# Substitutions in an antibody Fv against a Nif11 domain-containing protein from Rhodospirillales

Target: MSRENVMKMIAQIEAGEISITELPDKASAADIVKFGKAIGIDFSTDDLGAFLRLRIASAESLPRPWGWPIARELGLVRS

Starting Fv, numbered sequentially along each chain: VH: EVQLVQSGGGLVQPGRSLRLSCTASGFNLIFHGMSWVRQAPGKGLEWVGFIRMKVFGYTTEYAASVKGRFTISRDDSKSIAYLQMNSLKTEDTAVYYCTRKDEKFGYWGQGTLVTVSS VL: DVVMTQSPLSLPVTPGEPASISCRSSQSLVSSDGINNLDWYLQKPGQSPQLLIYLVSNRASGVPDRFSGSGSGTDFTLKISRVEAEDVGVYYCMQKDYGLRITFGPGTKVDIK

Co-folded model of the target and the binder:
């Protein structure tokens, strides 16, 4: 359910419906959760982690600029 | 279709003020930041400043050349961004563009000429 | 402050021939995800600037494949494999930093000789 909300936010960003350019590239996982909540798309850091893990396992691109830094923060990849 | 339509330019004397408008259509402005860029006659592009979207508190950043004199604002309910230019100098003479910047596309207004001359 | 430079500042070309424009930044443009925050814009005579290449090498929608970009760190290049008359204008590189300032290069005027 809540991982679906991460996917919803990412789809809107990729479609250009929501701007990503105002999130700093040093944004933490908590900052992304806070951004989602502020735009009405609720999810947890665990939901975000599950989404990123799936993208990595599928060899898909991560959301930029924060996707890789957050994957490292959450221990999903080597730094 | 994403469009940015500008208005509000003209000829003014040094020391006076002007407000430029940039009306957005084809997207929801509340989910985007807006930038202003200017181009003096025969010169290159110069970033003026931007305003962040509501979720980031509408905070602003300005180039040193205009900081303290120019104010960027927005009215999301009207889908309009504004550039308030105070204490205008002859060096502020330029075509002013509003632009929405995103990773994969760049949308620019048509430009508005501001001429600051005695 | 990031300073952007371009070379050459004026580039007369013969239609059908290649063209190359260099852009250099005073600081590395590498973001935390390893991607460089460098775009290219074209301003044709009498028009607003238009996005040509984003993030070093990605062509914007509708941009012909004769345009290509490359580079990393502080050094970037825009190439036009076969210049056409419609390619006349001023080419700007632009650095962007998410949530912060942007800076344009001084521009390279491409013209038919």
């Amino acid at each position: 359910m809540s991982r679906e909300n991460v996917m919803k936010m990412i789809a809107q960003i990729e479609a250009g419906e929501i701007s990503i350019t105002e999130l700093p590239d040093k944004a933490s996982a908590a900052d992304i959760v806070k951004f989602g909540k502020a735009i009405g798309i609720d999810f947890s850091t665990d939901d975000l982690g599950a989404f990123l893990r799936l993208r990595i396992a599928s060899a898909e691109s991560l959301p930029r600029p924060w996707g890789w830094p957050i994957a490292r923060e959450l221990g999903l990849v080597r730094s | 279709e994403v469009q940015l339509v500008q208005s509000g330019g003209g000829l003014v004397q040094p020391g006076r003020s002007l407000r430029l408008s940039c009306t957005a259509s084809g997207f929801n402005l509340i989910f985007h930041g807006m930038s202003w860029v200017r181009q003096a006659p025969g010169k290159g592009l110069e970033w003026v400043g931007f305003i962040r979207m509501k979720v980031f508190g509408y905070t602003t950043e300005y180039a040193a050349s205009v900081k303290g004199r120019f104010t960027i604002s927005r009215d999301d309910s009207k889908s309009i961004a504004y550039l308030q230019m105070n204490s205008l100098k002859t060096e502020d003479t330029a075509v002013y563009y509003c632009t929405r910047k995103d990773e994969k596309f760049g949308y620019w207004g048509q430009g508005t000429l501001v001429t600051v001359s005695s | 402050d990031v300073v952007m430079t371009q070379s050459p500042l004026s580039l007369p070309v013969t239609p059908g021939e290649p063209a190359s424009i260099s852009c250099r930044s005073s600081q590395s443009l590498v973001s935390s995800d390893g991607i460089n925050n460098l775009d290219w814009y074209l301003q044709k005579p009498g028009q607003s600037p238009q996005l040509l290449i984003y993030l070093v090498s990605n062509r914007a929608s509708g941009v012909p494949d004769r345009f290509s970009g490359s580079g990393s760190g502080t050094d970037f290049t825009l190439k036009i494999s076969r210049v056409e008359a419609e390619d006349v204008g001023v080419y700007y590189c632009m650095q962007k930093d998410y949530g912060l300032r942007i800076t344009f290069g001084p521009g390279t005027k491409v013209d038919i000789k």

All structures and binding outcomes here came from prediction, not measurement.

Step 1. Grafting H:M53D + L:S32I onto the starting design greatly loosened its predicted grip. (H: and L: mark the heavy and light chains; target residues have no prefix.) H:M53, in CDR-H2, had packed against E22 and F35 and hydrogen-bonded to E22 through its backbone. L:S32, in CDR-L1, had hydrogen-bonded to D25 and R72. The variant could not be placed reliably on the target. Aspartate may have repelled E22, or isoleucine may have crowded the polar site at D25.

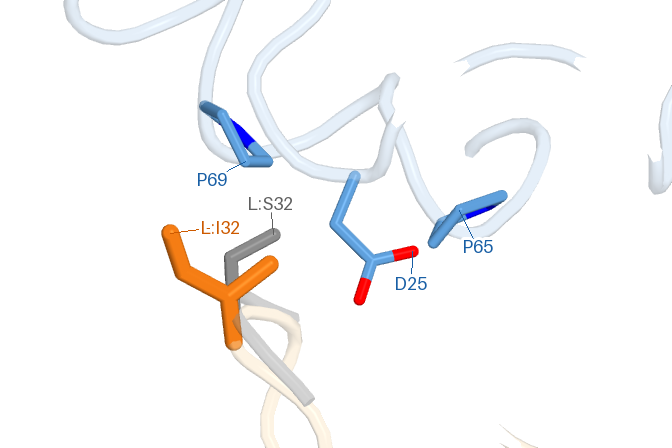
L:S32I near D25, P65 and P69, with the old side chain gray, the new one orange and target residues blue. Each close-up shows one of several predicted models, with close polar atoms joined by dashes; a bond that most other predictions lack is treated as absent in the text.

Step 2. Taken as a pair, L:Y98H + L:I102L appeared binding-neutral in the prediction, and the incumbent, the best design so far, stayed. In CDR-L3, L:Y98 had rested on T21 and P65 and hydrogen-bonded to R64. Histidine only grazed T21, E22, L23 and D25, and neither residue at L:102 made lasting contact. A new hydrogen bond from H:R100 to the G16 backbone may have offset the losses.

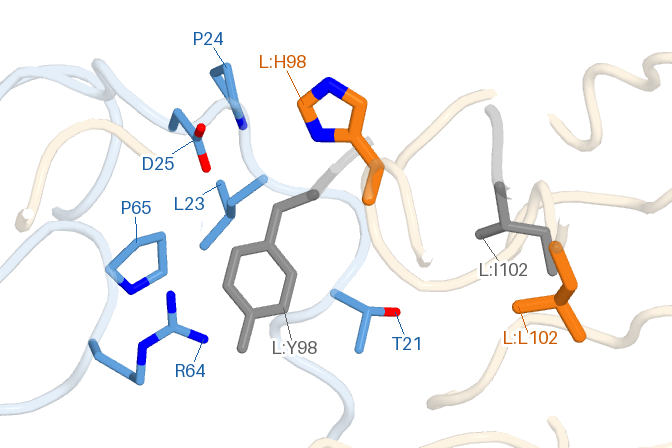
L:Y98H + L:I102L with T21, D25, R64 and P65.

Step 3. The H:K54E + L:Y98H variant, modelled with the target, seemed no different as a binder and was set aside. H:54, in CDR-H2, had no steady contact with either charge. This time histidine packed on T21 and P65 and hydrogen-bonded to the backbone of I20 and T21. Elsewhere, H:K104 reached the E14 backbone and H:F105 met A15. Both histidine variants suggested that the tyrosine's bond to R64 was replaceable.

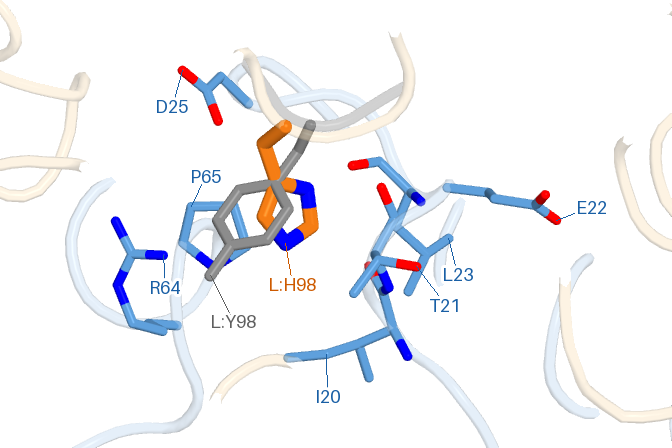
L:Y98H with I20, T21, R64 and P65.

Step 4. Adding L:I35S + L:Y98L improved the predicted grip, and this variant became the incumbent. In CDR-L1, L:I35 had only packed against R64, whereas serine hydrogen-bonded to it, a natural pairing of hydroxyl and guanidinium. Leucine at L:98 gave up T21, P65 and R64 to lie against D25, and L:D33 stopped packing on R64. The gain could have come from either substitution.

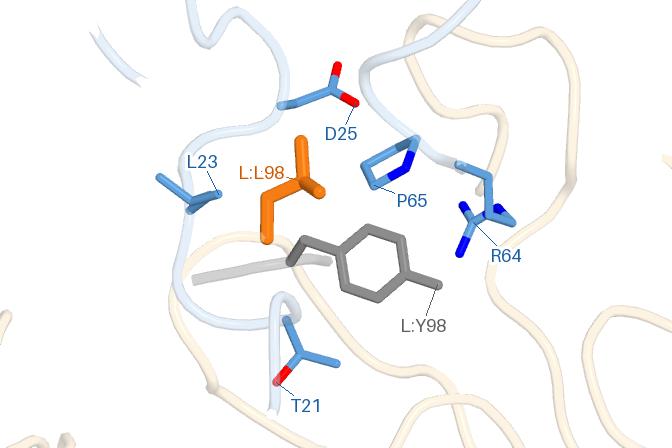
L:Y98L with T21, D25, R64 and P65.

Step 5. Together, H:H32R + L:D33N appeared to disfavor modelled binding strongly and were rejected. H:H32, in CDR-H1, had hydrogen-bonded to the backbone of G16 and E17 and packed on S19. L:D33, in CDR-L1, had formed a salt bridge with R64 and touched P65. No dependable complex emerged. Arginine was perhaps too long for a site so close to the target's backbone, while asparagine removed the charge facing R64.

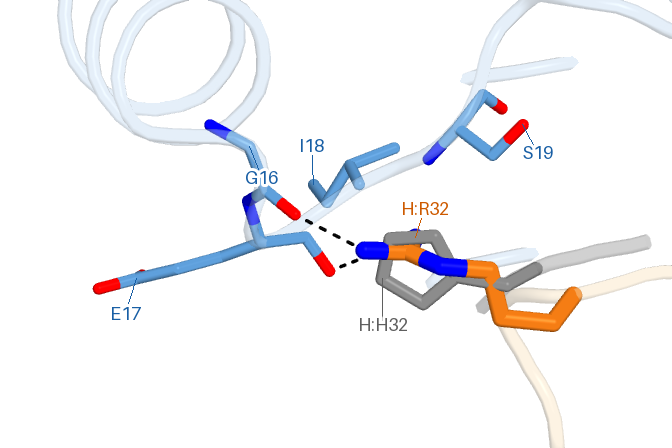
H:H32R beside G16, E17, I18 and S19.

Step 6. The H:H32K + L:S32F variant was predicted to be a much weaker binder and was dropped. Again the model found no convincing placement. Lysine, like arginine, replaced the compact ring at G16 and E17 with a long, flexible cation. Phenylalanine removed the hydroxyl of a serine that had bonded to D25 through both side chain and backbone. Either could explain the loss, since both positions appeared to need closely fitted polar groups.

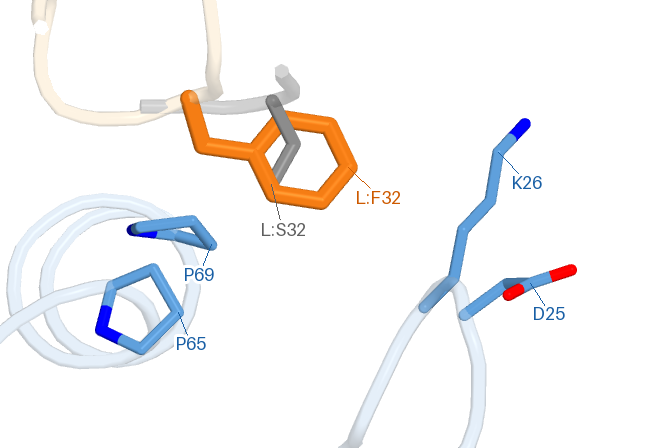
L:S32F near D25, K26, P65 and P69.

Step 7. Grafting on L:N37T + L:L100P sharply loosened the predicted grip, so the incumbent stood. L:N37, in CDR-L1, had hydrogen-bonded to R64. The shorter threonine made no steady contact, and L:S31 also lost a bond to R64. Neither leucine nor proline at L:100 engaged the target, although proline, which restricts the backbone, may have distorted CDR-L3.

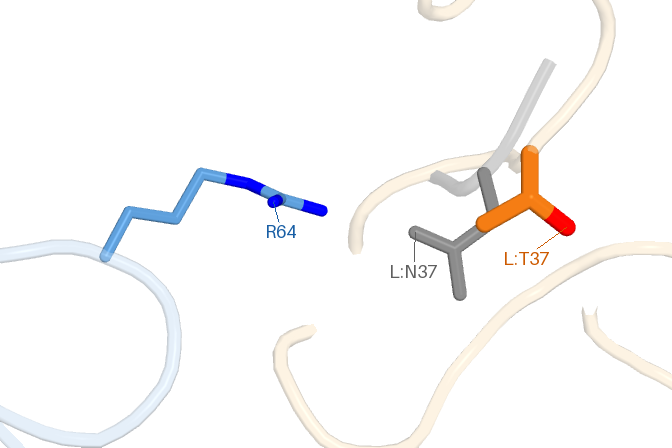
L:N37T with R64.

Step 8. In combination, H:F31V + H:M53Q appeared highly unfavorable to computed binding and were discarded. H:F31, in CDR-H1, had packed on I18 and I39 while pairing its backbone with that of S19. H:M53 had lain against S19 and E22. The variant's position on the target was uncertain. Valine offered far less nonpolar surface to the isoleucines, and glutamine replaced a greasy side chain with a polar one, so either may have undermined this patch.

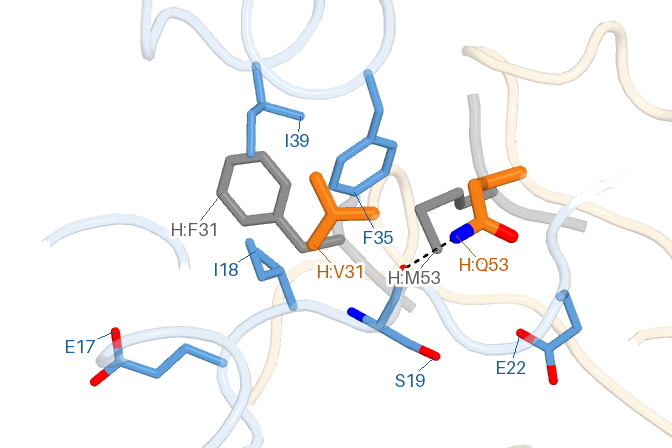
H:F31V + H:M53Q among I18, S19, E22, F35 and I39.

Step 9. The H:F31L + L:S35N variant was modelled as a far weaker binder and was not kept. Leucine preserved the contacts with I18, I39 and S19, while asparagine packed on R64 without serine's hydrogen bond. H:G33 and L:S32 lost backbone bonds to E22 and D25, respectively, and L:D97 came close to the like-charged D25. H:M53 traded S19 for F35, and H:K104 reached E14. These scattered changes suggested a shifted, poorer fit without revealing which substitution caused it.

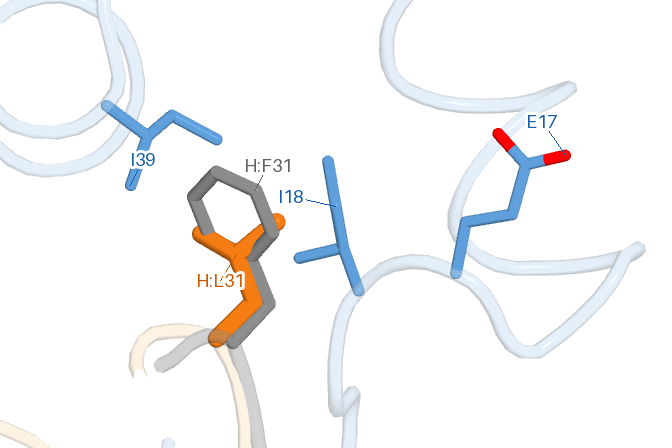
H:F31L with E17, I18 and I39.

Step 10. Introducing H:F56L + H:E103D loosened the predicted grip, leaving the incumbent in place. H:F56, in CDR-H2, had spanned E22, L23 and F35, but leucine reached only E22. In CDR-H3, aspartate at H:103 kept the salt bridge to R64 and added packing on T21. L:S31 lost its bond to R64, and L:S32 its bond to the D25 backbone. The missing aromatic contact with L23 and F35 was a plausible cause, though the shorter acid may also have mattered.

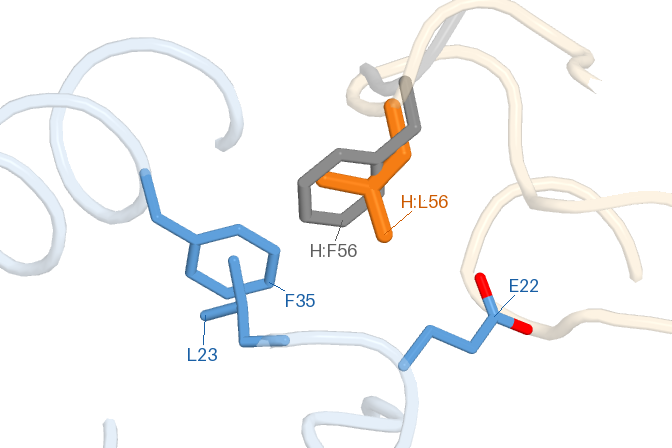
H:F56L with E22, L23 and F35.

Step 11. Taken together, L:D33S + L:L55M appeared to disfavor binding in the model and were rejected. Serine gave up the L:D33 salt bridge and merely brushed D25 and P65. In CDR-L2, L:L55 had packed on R64, which methionine did not hold. H:E103 and L:S31 also let go of R64, while L:S32 picked up K26. Losing so much of the arginine's surroundings probably outweighed that gain.

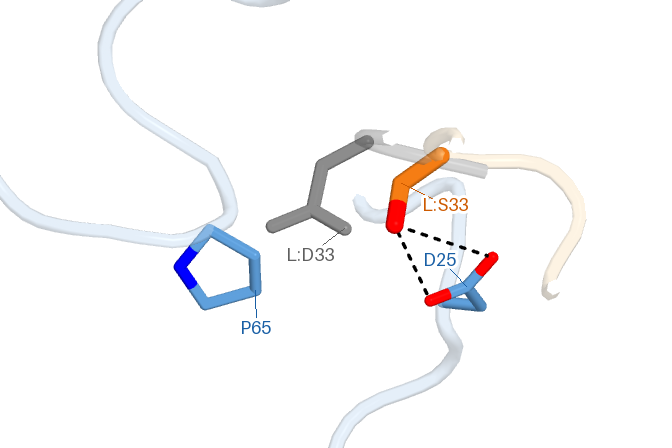
L:D33S near D25 and P65, with the old binder laid onto the new pose.

Step 12. The L:K96M + L:L100N variant was predicted to be a stronger binder and became the incumbent. Neither CDR-L3 position had made steady contact before. Asparagine now hydrogen-bonded to the T21 backbone and packed on E22, while methionine lightly touched T21. L:S31 lost its bond to R64. An amide suits exposed backbone and offered the clearest explanation, although removing the lysine's charge may have contributed.

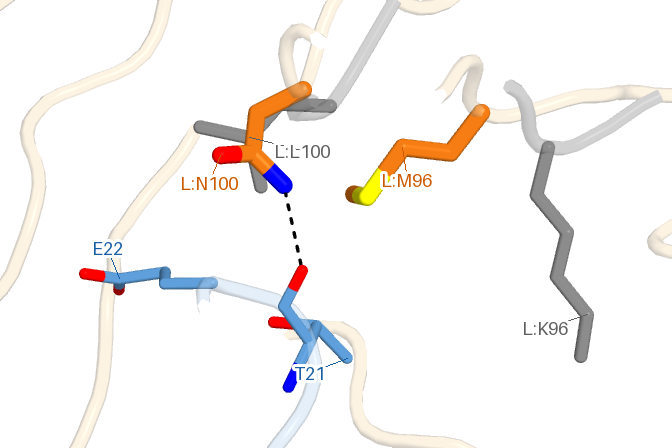
L:K96M + L:L100N with T21 and E22.

Step 13. Grafting H:E103D + L:N100P onto the new incumbent loosened its predicted grip, and the pair was dropped. Aspartate retained the salt bridge to R64 but not glutamate's packing against it. Proline, which cannot donate a hydrogen bond, lost both T21 and E22. New contacts of H:M53 with F35 and of L:N37 with R64 evidently did not compensate. Each substitution had now appeared in two weaker variants, but never alone.

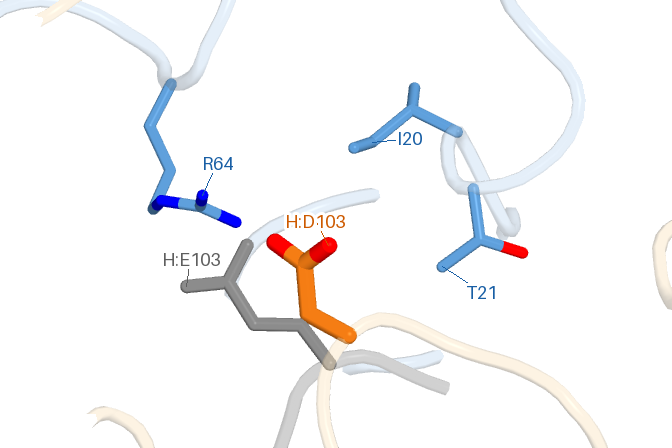
H:E103D with I20, T21 and R64.

Step 14. As a pair, L:L55Y + L:L98N appeared to favor predicted binding and were carried forward. Tyrosine packed on R64 as leucine had, and asparagine likewise stayed against D25. H:H32 gained packing on I18, yet the L:D33 salt bridge and the L:S35 hydrogen bond to R64 both disappeared. The contacts alone did not explain the improvement. An aromatic face may have suited the guanidinium better, or an amide may have been a better neighbor for the aspartate.

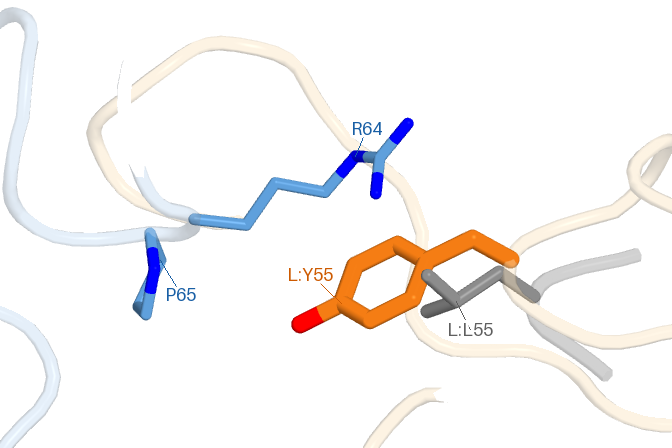
L:L55Y with R64 and P65.

Step 15. The H:R52E + L:Y55M variant was computed to be a much weaker binder and was rejected. H:R52, in CDR-H2, had packed on E22, and L:Y55 on R64. The variant had no trustworthy binding mode. The charge reversal would have set an acid beside E22, inviting repulsion, while methionine removed the ring beside R64 and had already failed to hold that residue in step 11.

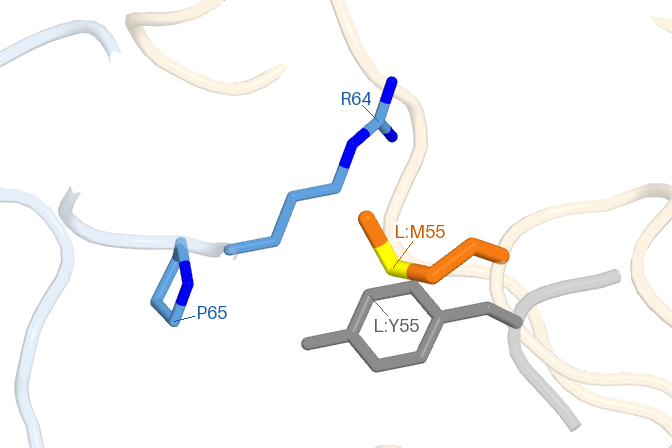
L:Y55M with R64 and P65.

Step 16. Adding H:F31I + H:D102V greatly loosened the predicted grip, and the incumbent remained. H:F31 had covered I18 and I39, and H:D102, in CDR-H3, had hydrogen-bonded to S19. The model could not settle on a complex. Valine could not supply that side-chain bond, and isoleucine, like valine and leucine earlier at H:31, may have been a poor stand-in for the broad ring.

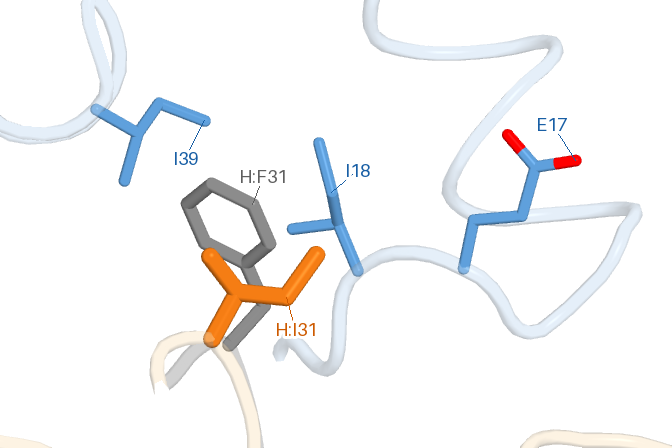
H:F31I near E17, I18 and I39, with the variant laid onto the earlier design's pose.

The best design was the one from step 14, with a confidently modelled interface and far better predicted binding than the start. It kept the original heavy chain and carried L:I35S + L:L55Y + L:K96M + L:Y98N + L:L100N.

Final Fv: VH: EVQLVQSGGGLVQPGRSLRLSCTASGFNLIFHGMSWVRQAPGKGLEWVGFIRMKVFGYTTEYAASVKGRFTISRDDSKSIAYLQMNSLKTEDTAVYYCTRKDEKFGYWGQGTLVTVSS VL: DVVMTQSPLSLPVTPGEPASISCRSSQSLVSSDGSNNLDWYLQKPGQSPQLLIYYVSNRASGVPDRFSGSGSGTDFTLKISRVEAEDVGVYYCMQMDNGNRITFGPGTKVDIK

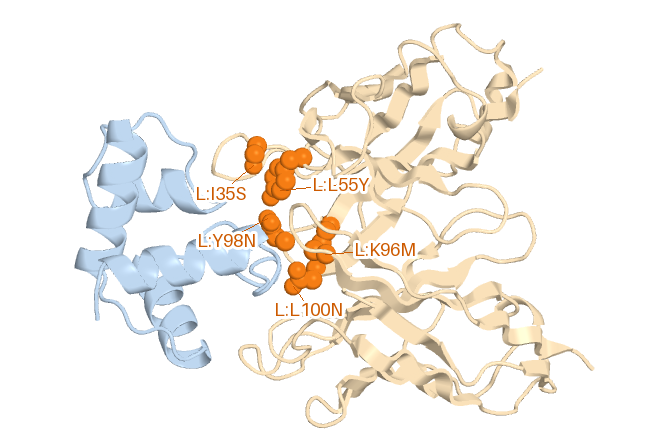
The whole final complex, with the target pale blue, the binder pale orange and side chains that differ from the start as orange spheres.

Substitutions always came in pairs, so preferences at single positions remained inferences. On the heavy chain, the predictions favored nonpolar cover for I18, L23, F35, A38 and I39, provided by aromatic H:F31 and H:F56 together with H:V55. They favored compact hydrogen-bonding side chains along G16 to S19, namely H:H32 and H:D102, with H:R100 also reaching G16. Around E22 they favored retaining H:R52 and H:M53, along with the backbone bond from H:G33.

On the light chain, the predictions favored small polar residues along T21 to D25: L:S32 and L:N98 at D25, and L:N100 at the T21 backbone. R64 was best served by a salt bridge from H:E103 and packing from L:Y55, while L:D33 lay against P65, W68 and P69. The features to avoid were those seen in variants predicted to be weaker: acids beside E22, long cations at H:32, bulky nonpolar groups at L:32, aliphatic replacements for the heavy-chain phenylalanines at H:31 and H:56, proline at L:100, and changes that stripped R64 of partners without supplying a substitute.